The starting design was a 125-residue nanobody modelled against ribose-phosphate pyrophosphokinase from Alphaproteobacteria. It lay along a target helix and the neighbouring loops, using framework residues as well as its three complementarity-determining regions (CDRs).

Target sequence: MFDPIEVRELLIGAARAGNALTYSQMLRLLGYRFTRPKMRALCKVLDSIDQDGRVAGEPDLAVLVVRQSDGLPGQGWFVARSHLAETMKGTWPLDWEGADAKAYVKLHQEQAFEYWRER

Starting binder sequence: DVQLVESGGGLVQAGGSLRLSCAASGFTFRVMIMYWGRQAPGKGREWVSGITVKYGTTAYASSVKGRFTISRDNAKNTLYLQMNNLKPEDTALYYCAKIVGQGRGYPPGEQLVYWGQGTQVTVSS

Co-folded model of the target and the binder:
């Protein structure tokens, strides 16, 4: 069971520092080894944090948690951000691999850095 | 309610330039990121470029990087796309979009707003 307050504080800290974190790094900071069940549980908490943040007018924080292999968030980030999927038809969100996906994700990460850097 | 009105499209020869505008009206901006996207006939929508509102950090799709420049005039609530060295494959309906984070719970404020018309860019060889 992850404490959403602790998870959110770690993400805000990363945003202030201008850094992304891997899923393994997040789990280690929370006191766990990486396992797929733990990663899935973490992703559910990340989605909850972003839902609450949108109510408060804050940028998404889950975009700061990325796979070590390619530096991109998991597929769940794209699905959970339905505001893009609901308003864009076609392949825009579905082509989230490679350089274009990295540029798009980096834009969202930079928004989080801009928001939190002076807080 | 925000309305987005795109303009500046047209017919241009390959190698030419166009400047697109996206005027926002109806209230002050409360967005964090704005985008340009495009859709060629018979193809899916394609993200082209985005810009953060506060510090103006830009990002571009690889197909347009180095040729297109996104910018914003906060005083006029207007988003721009300067398109240089245009190619026939840039032919598309161009539209602007924004992320709006407003409302109670997870309401429509999490959606992008599209103006249904867009502005057509046609690049002839």
């Amino acid at each position: 069971m992850f404490d959403p307050i602790e998870v959110r504080e770690l993400l805000i800290g990363a945003a202030r520092a201008g850094n992304a974190l891997t899923y393994s790094q997040m789990l280690r900071l929370l006191g766990y080894r990486f396992t797929r069940p733990k990663m899935r549980a973490l992703c559910k908490v990340l989605d909850s944090i972003d839902q609450d943040g949108r109510v408060a007018g804050e940028p998404d924080l889950a975009v700061l948690v990325v796979r070590q292999s390619d530096g991109l968030p998991g597929q769940g980030w794209f699905v959970a951000r339905s505001h893009l999927a609901e308003t864009m038809k076609g392949t825009w969100p579905l082509d989230w691999e490679g350089a274009d996906a990295k540029a798009y994700v980096k834009l969202h990460q930079e928004q989080a850095f801009e928001y939190w850097r002076e807080r | 309610d925000v309305q987005l009105v795109e303009s500046g499209g047209g017919l241009v020869q390959a190698g030419g330039s166009l400047r697109l505008s996206c005027a926002a009206s109806g209230f002050t901006f409360r967005v964090m990121i704005m985008y340009w996207g495009r859709q060629a006939p018979g193809k899916g929508r394609e993200w082209v470029s985005g810009i953060t509102v506060k510090y103006g950090t830009t990002a571009y799709a690889s197909s347009v990087k180095g040729r297109f420049t996104i910018s914003r005039d906060n005083a006029k609530n207007t988003l721009y796309l300067q398109m240089n060295n245009l190619k026939p494959e840039d032919t598309a309906l161009y539209y602007c979009a924004k992320i709006v984070g407003q409302g109670r719970g997870y309401p429509p404020g999490e959606q992008l707003v599209y103006w249904g018309q867009g502005t057509q860019v046609t690049v002839s060889s």

Residues are numbered sequentially along each chain, not by an antibody scheme. At the centre, binder Ile33, Tyr35 and Trp47 covered a patch formed by target Trp92, Ala103, Tyr104, Leu107, His108 and Gln111. CDR2 met the acidic target residues Glu110, Glu114 and Glu118, while CDR3 rested on target Leu84 and Met88. All structures and changes in binding described here came from computation rather than experiment. Each trial was compared with the parent, the best design up to that point.

## Trial 1: Thr52Ile + Ala59Tyr

In CDR2, Thr52 lay against target Gln111 and hydrogen-bonded to Glu114, while binder Ala59 sat on target Ala103 and Leu107. The variant was predicted to bind far more weakly and was discarded. It could not be placed reliably on the target. The larger side chains may have crowded the helix, but neither edit could be blamed individually.

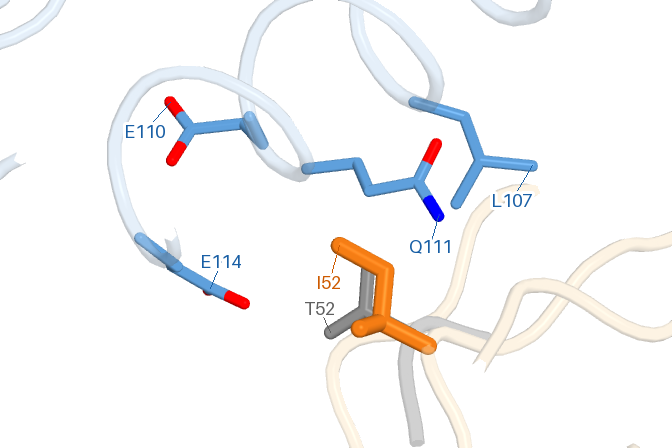
Thr52Ile near target Leu107, Glu110, Gln111 and Glu114, with the old side chain in gray, the new one in orange and target residues in blue. In every panel, a dashed line is a polar contact in that particular model; the description keeps to bonds found in a majority of the models.

## Trial 2: Met32Gly + Glu110Thr

Met32 in CDR1 contacted target Gly57, Glu58, Pro59 and Gln111, and the binder's Glu110, in CDR3, grazed target Arg54. This pair outperformed the starting design in silico and became the parent. Gly32 only brushed target Gln111, as Thr110 did target Leu84, and binder Tyr35 lost its hydrogen bond to target Tyr104. These sparser contacts did not explain the gain, although removing methionine may have relieved crowding.

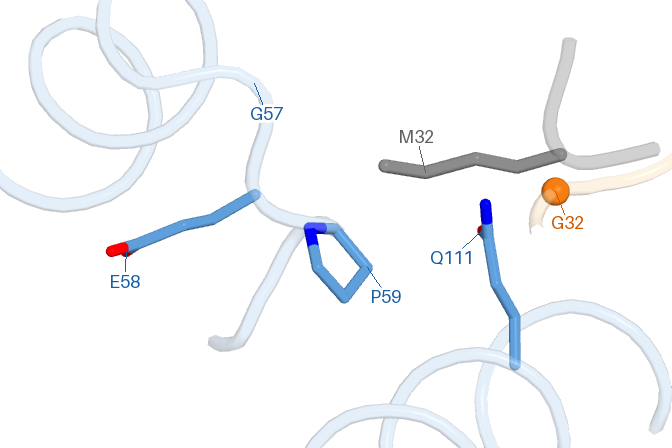
Met32Gly beside target Gly57, Glu58, Pro59 and Gln111.

## Trial 3: Tyr55Ser + Gln111Pro

Tyr55 in CDR2 hydrogen-bonded to target Glu118 and, through its backbone, to Glu114. The binder's Gln111, in CDR3, leaned on target Arg54 and hydrogen-bonded to Arg81. Predicted binding was essentially unchanged, so the parent was kept. In a shifted pose, Ser55 bonded to target Glu114, Pro111 had no lasting contact, and binder Gly103 gained a backbone hydrogen bond with target Gly57. Gains and losses may have cancelled.

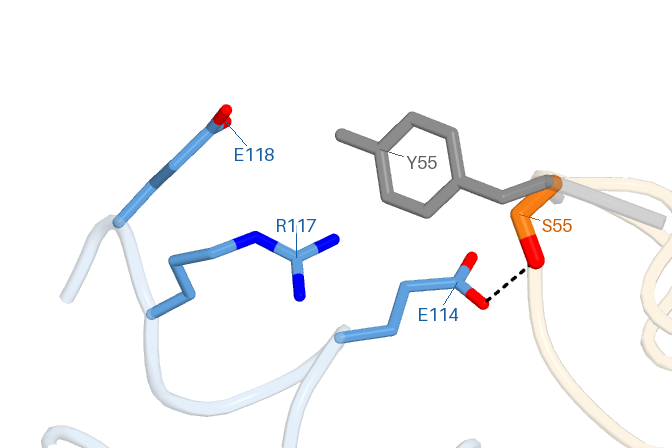
Tyr55Ser with target Glu114, Arg117 and Glu118.

## Trial 4: Ile99Asp

Ile99 in CDR3 made only marginal contact with target Arg81 and His108. The variant performed much like the parent in silico and was not retained. Asp99 formed a salt bridge with target Arg81, while binder Gln111 lost its packing against target Arg54. The cost of stripping water from the charges may have offset their attraction.

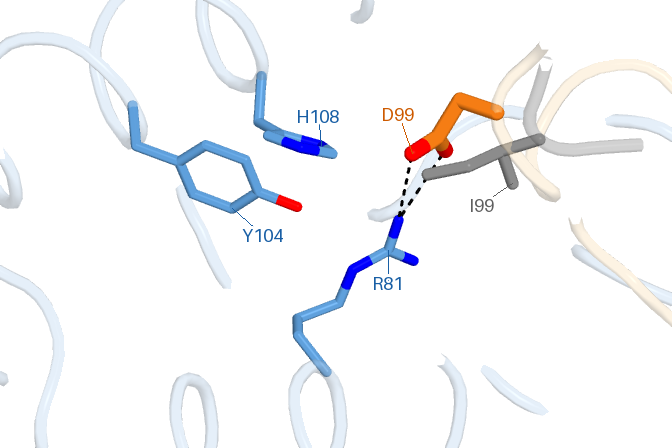
Ile99Asp among target Arg81, Tyr104 and His108.

## Trial 5: Ile99Leu + Gln111Pro

Binder Ile99 was just within reach of target Arg81 and His108, and binder Gln111 engaged target Arg54 and Arg81. Together the edits were predicted to improve binding, and both were carried forward. Neither new side chain made substantial contact, but binder Gln102 settled on target Pro59 and binder Gly103 formed a backbone hydrogen bond with target Gly57. That bond appeared in both trials introducing Pro111, suggesting that proline, which restricts the backbone, reshaped CDR3. Neither edit was tested alone, however.

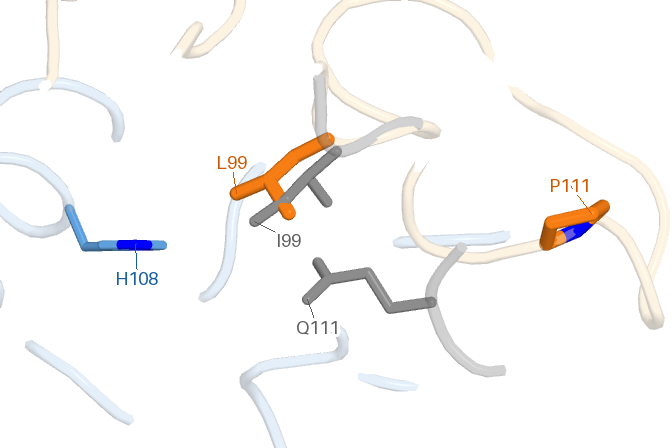
Ile99Leu + Gln111Pro near target His108, with the old binder laid onto the new pose.

## Trial 6: Ile51Tyr

Ile51 in CDR2 lightly touched target Leu107. Tyrosine was predicted to impair binding and was rejected. It made the same faint contact, and binder Lys54 gained a backbone hydrogen bond to target Glu114. The contacts left the loss unexplained; the ring may have fitted poorly within the nanobody itself.

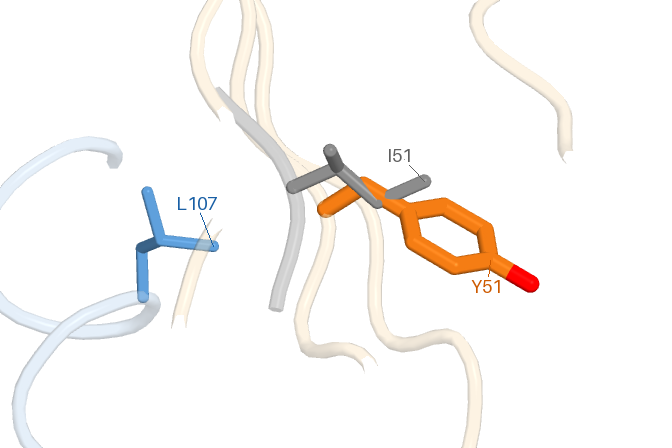
Ile51Tyr next to target Leu107.

## Trial 7: Gln102Asn + Leu112His

Within CDR3, Gln102 rested on target Pro59 and Gln111, while Leu112 skimmed target Arg54 and Glu86. The variant underperformed in silico, leaving the parent in place. Asn102 only grazed target Gly57, and His112 made slight contact with target Arg54 and Leu84. The shorter amide probably could not reach its former partners, though the histidine may also have contributed.

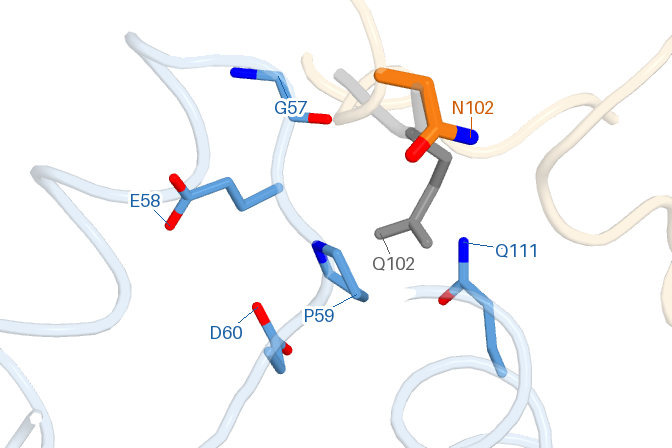
Gln102Asn with target Gly57, Glu58, Pro59, Asp60 and Gln111.

## Trial 8: Ile33Tyr + Gly103Gln

Ile33 in CDR1 nestled among target Leu107, His108 and Gln111, and Gly103 in CDR3 held the backbone bond to target Gly57. Predicted binding was far weaker, and the pair was dropped. No dependable model of the complex emerged. Tyrosine may have overfilled the central site, or glutamine may have disfavoured a loop conformation open to glycine.

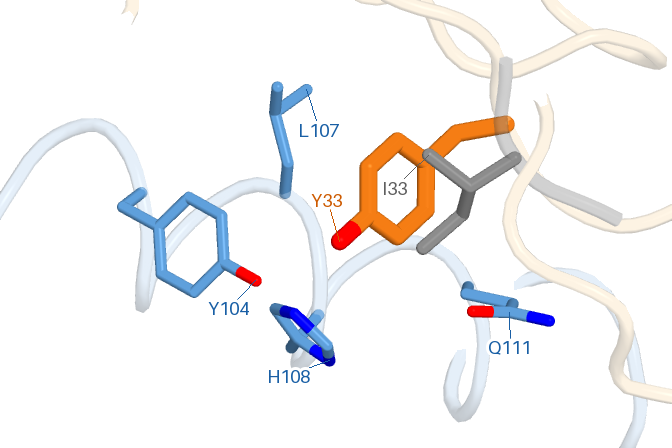
Ile33Tyr among target Tyr104, Leu107, His108 and Gln111.

## Trial 9: Tyr55Gln + Val113Thr

Binder Tyr55 lay across target Glu114 and Arg117 and hydrogen-bonded to Glu118, while Val113 in CDR3 contacted target His83. The result in silico was about level with the parent, which was retained. Gln55 still touched target Glu114, but Thr113 had no stable partner. The lost contacts therefore seemed to contribute little.

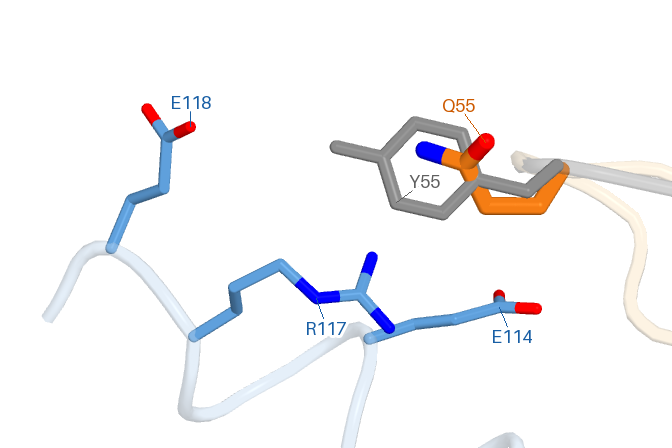
Tyr55Gln beside target Glu114, Arg117 and Glu118.

## Trial 10: Ile33Pro + Ile51Thr

Binder Ile33 sat against target Leu107, His108 and Gln111, whereas binder Ile51 scarcely reached that leucine. The variant was predicted to bind more weakly and was set aside. Both new residues kept these partners, but the pose moved. Despite new contacts from CDR1 and CDR2, binder Gln102 and Gly103 lost their hold on target Pro59 and Gly57, a plausible cause of the decline.

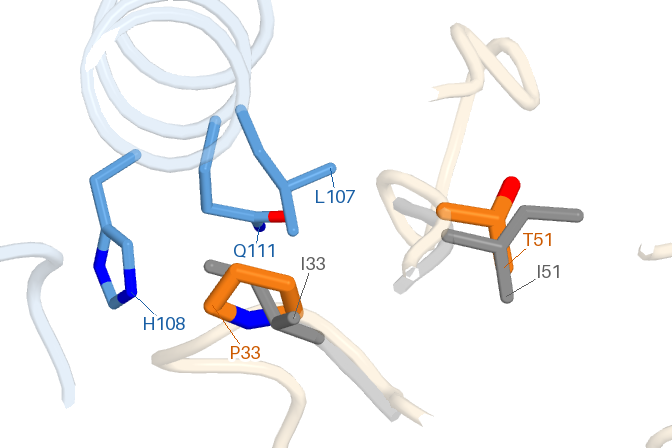
Ile33Pro + Ile51Thr with target Leu107, His108 and Gln111.

## Trial 11: Gly32Phe + Pro108Ala

Binder Gly32 brushed target Gln111, and Pro108 in CDR3 brushed target Val55. These edits were predicted to impair binding and were not kept. Phe32 found no consistent partner, and Ala108 lightly touched target Gln51 and Val55. CDR2 gained backbone hydrogen bonds, but packing was lost between binder Ile33 and target His108, and between binder Thr52 and target Glu114. The bulky ring may have disturbed its neighbours, or losing proline may have loosened CDR3.

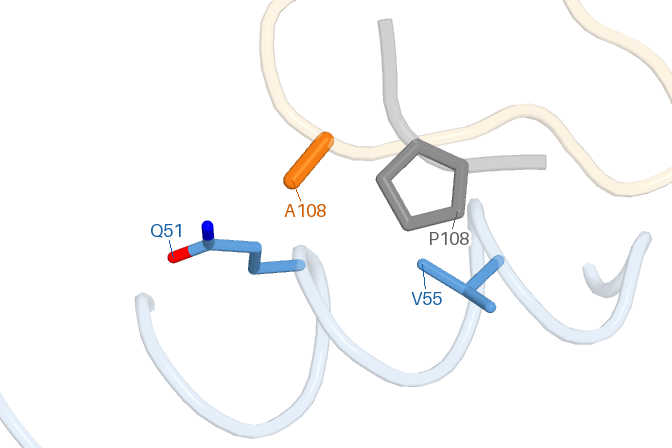
Pro108Ala near target Gln51 and Val55.

## Trial 12: Gly101Arg + Arg104Ser

In CDR3, Gly101 made glancing contact with target Arg54, Gly57 and Glu58, and Arg104 with target Gly57. The pair underperformed in silico and was abandoned. Arg101 formed a salt bridge with target Asp60 but lay close to target Arg54 and Arg81, while Ser104 made no persistent contact. Repulsion may have outweighed both the bridge and a new backbone bond between binder Gln102 and target Gly57.

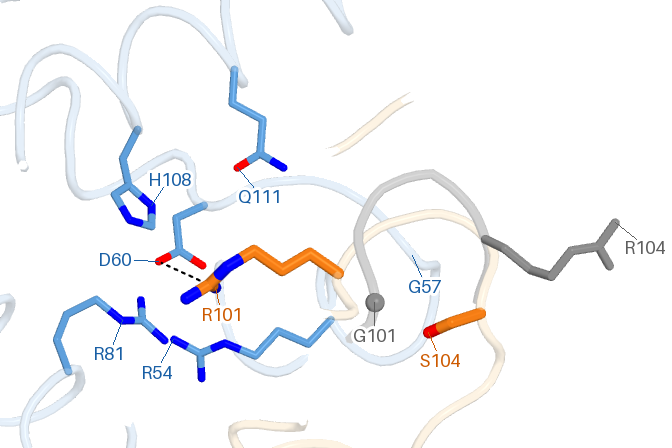
Gly101Arg + Arg104Ser with target residues including Arg54, Gly57, Asp60 and Arg81.

## Trial 13: Ile33Gln + Lys54Asn

Binder Ile33 contacted target Leu107, His108 and Gln111, and Lys54 in CDR2 formed a salt bridge with target Glu118. The variant was predicted to bind much more weakly, so the parent stood. Gln33 stayed on target Leu107 and hydrogen-bonded to Gln111, but no longer pressed against His108. Asn54 merely grazed target Glu114, and binder Gln102 left target Pro59. A polar group at the centre, the missing salt bridge, or both could account for the loss.

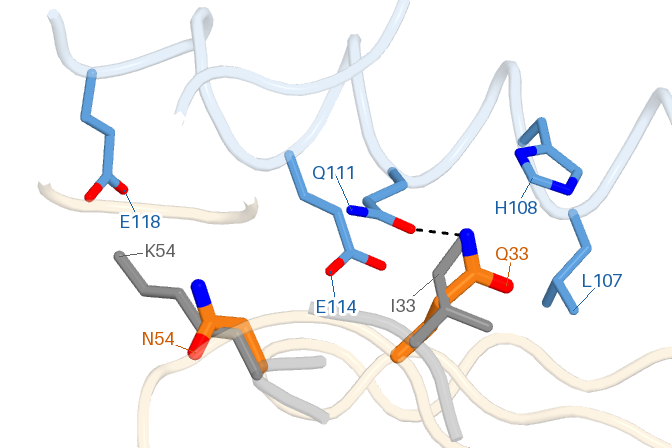
Ile33Gln + Lys54Asn along target Leu107, His108, Gln111, Glu114 and Glu118.

## Trial 14: Gln102Trp + Val113Asp

Binder Gln102 lay on target Pro59 and Gln111, and binder Val113 on target His83. Weaker binding was predicted, and neither edit was adopted. The binder shifted, with Trp102 meeting target Arg54 instead, Asp113 lacking a regular partner, and the bond from binder Gly103 to target Gly57 broken. Tryptophan may have been too large for the original site, although its effect was inseparable from that of the new charge.

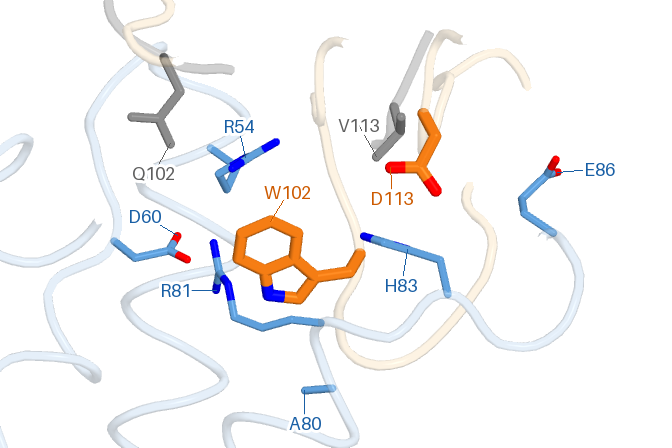
Gln102Trp + Val113Asp near target Arg54, Asp60, Arg81 and His83, with the old binder laid onto the new pose.

## Trial 15: Ile33His + Gly56Leu

Binder Ile33 occupied the site formed by target Leu107, His108 and Gln111, while Gly56 in CDR2 just reached target Glu114. The variant underperformed by a wide margin in silico and was discarded. His33 engaged only target Gln111, and Leu56 added no substantial contact. As the pose changed, binder Tyr35 came away from target Tyr104, and CDR3 lost its links to target Gly57 and Pro59. Poorer central packing was a likely cause, though replacing glycine may also have strained CDR2.

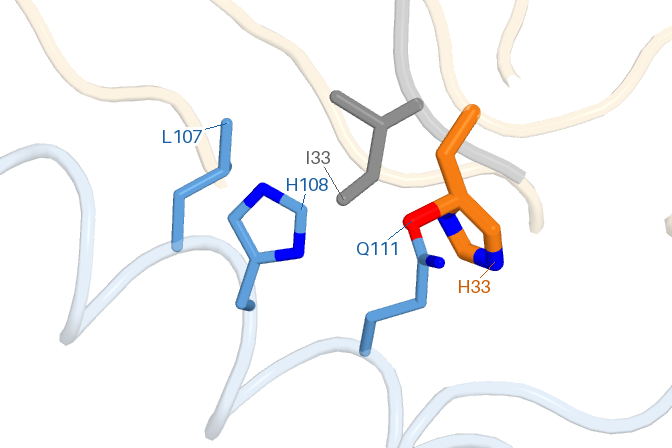
Ile33His beside target Leu107, His108 and Gln111.

## Trial 16: Leu99Glu

Binder Leu99 had only a slight contact with target His108. The edit was predicted to leave binding about the same and was not carried forward. Glu99 formed a salt bridge with target Arg81, as aspartate had, so the longer acidic side chain apparently offered no net advantage either.

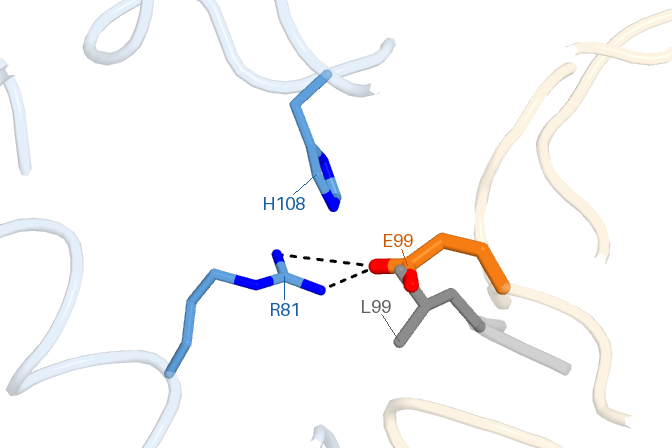
Leu99Glu with target Arg81 and His108.

## Trial 17: Gln102Tyr

Binder Gln102 spanned target Pro59 and Gln111. With tyrosine there, the design was predicted to bind more tightly and became the parent. Tyr102 kept both partners, added packing against target Glu58, Glu114 and Tyr115, and hydrogen-bonded to Glu114. Binder Thr52 meanwhile exchanged target Gln111 and Glu114 for Leu107. This single edit probably helped because its flat ring filled the space between loop and helix while its hydroxyl reached the carboxylate.

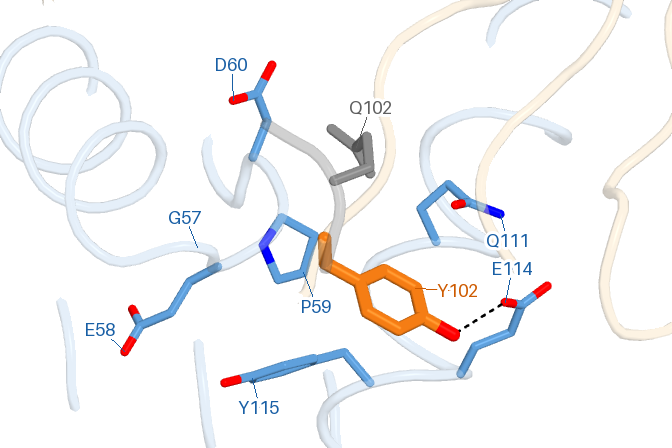
Gln102Tyr among target Glu58, Pro59, Gln111, Glu114 and Tyr115.

## Trial 18: Leu99Asp

In the new parent, Leu99 still only grazed target His108. Aspartate made no clear difference in silico, and leucine was kept. Asp99 paired with target Arg81, but binder Tyr35 lost its packing against target Leu107, and binder Lys54 its salt bridge with target Glu118. One ion pair seemed to have been traded for another.

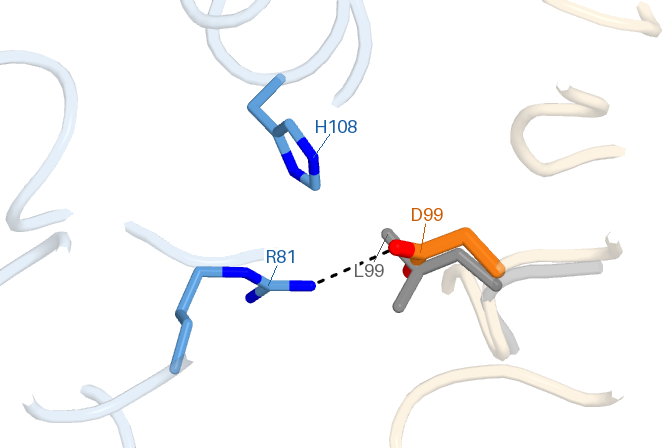
Leu99Asp near target Arg81 and His108.

## The final design and what the target favours

The best design overall came from trial 17 and carried Met32Gly + Ile99Leu + Gln102Tyr + Glu110Thr + Gln111Pro. It was predicted to bind far more tightly than the starting design, and its interface was modelled with confidence.

Final binder sequence: DVQLVESGGGLVQAGGSLRLSCAASGFTFRVGIMYWGRQAPGKGREWVSGITVKYGTTAYASSVKGRFTISRDNAKNTLYLQMNNLKPEDTALYYCAKLVGYGRGYPPGTPLVYWGQGTQVTVSS

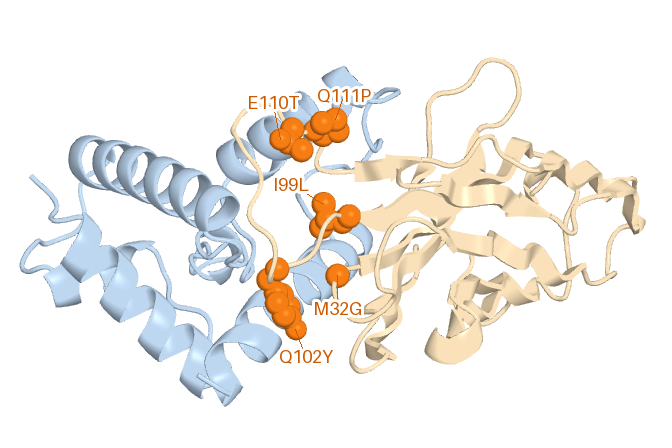
The whole final complex, with the target in pale blue, the binder in pale orange and side chains that differ from the start as orange spheres.

The predictions favoured a largely hydrophobic centre, with binder Ile33 against target Leu107, His108 and Gln111, and the binder's aromatic Tyr35 and Trp47, which were never varied, over target Trp92 and Tyr104. Polar contacts flanked it, from binder Lys54 to target Glu118 and from binder Ser62 to target Asp100. In CDR3, the clearest preference was for tyrosine at position 102, bridging the target's loop and helix. The best design also combined a small residue at binder position 32 with Pro111 and Gly103, whose backbone bonded to target Gly57.

The predictions argued against replacing binder Ile33, since every such variant fared worse, although each carried a second edit. With the same caveat, they discouraged added bulk at binder positions 32, 52 and 59, and a positive charge at 101 near the target's arginines. Tyrosine at binder position 51 was unfavourable on its own. Binder positions 55 and 99 appeared tolerant, but a salt bridge from position 99 to target Arg81 repeatedly brought no predicted gain.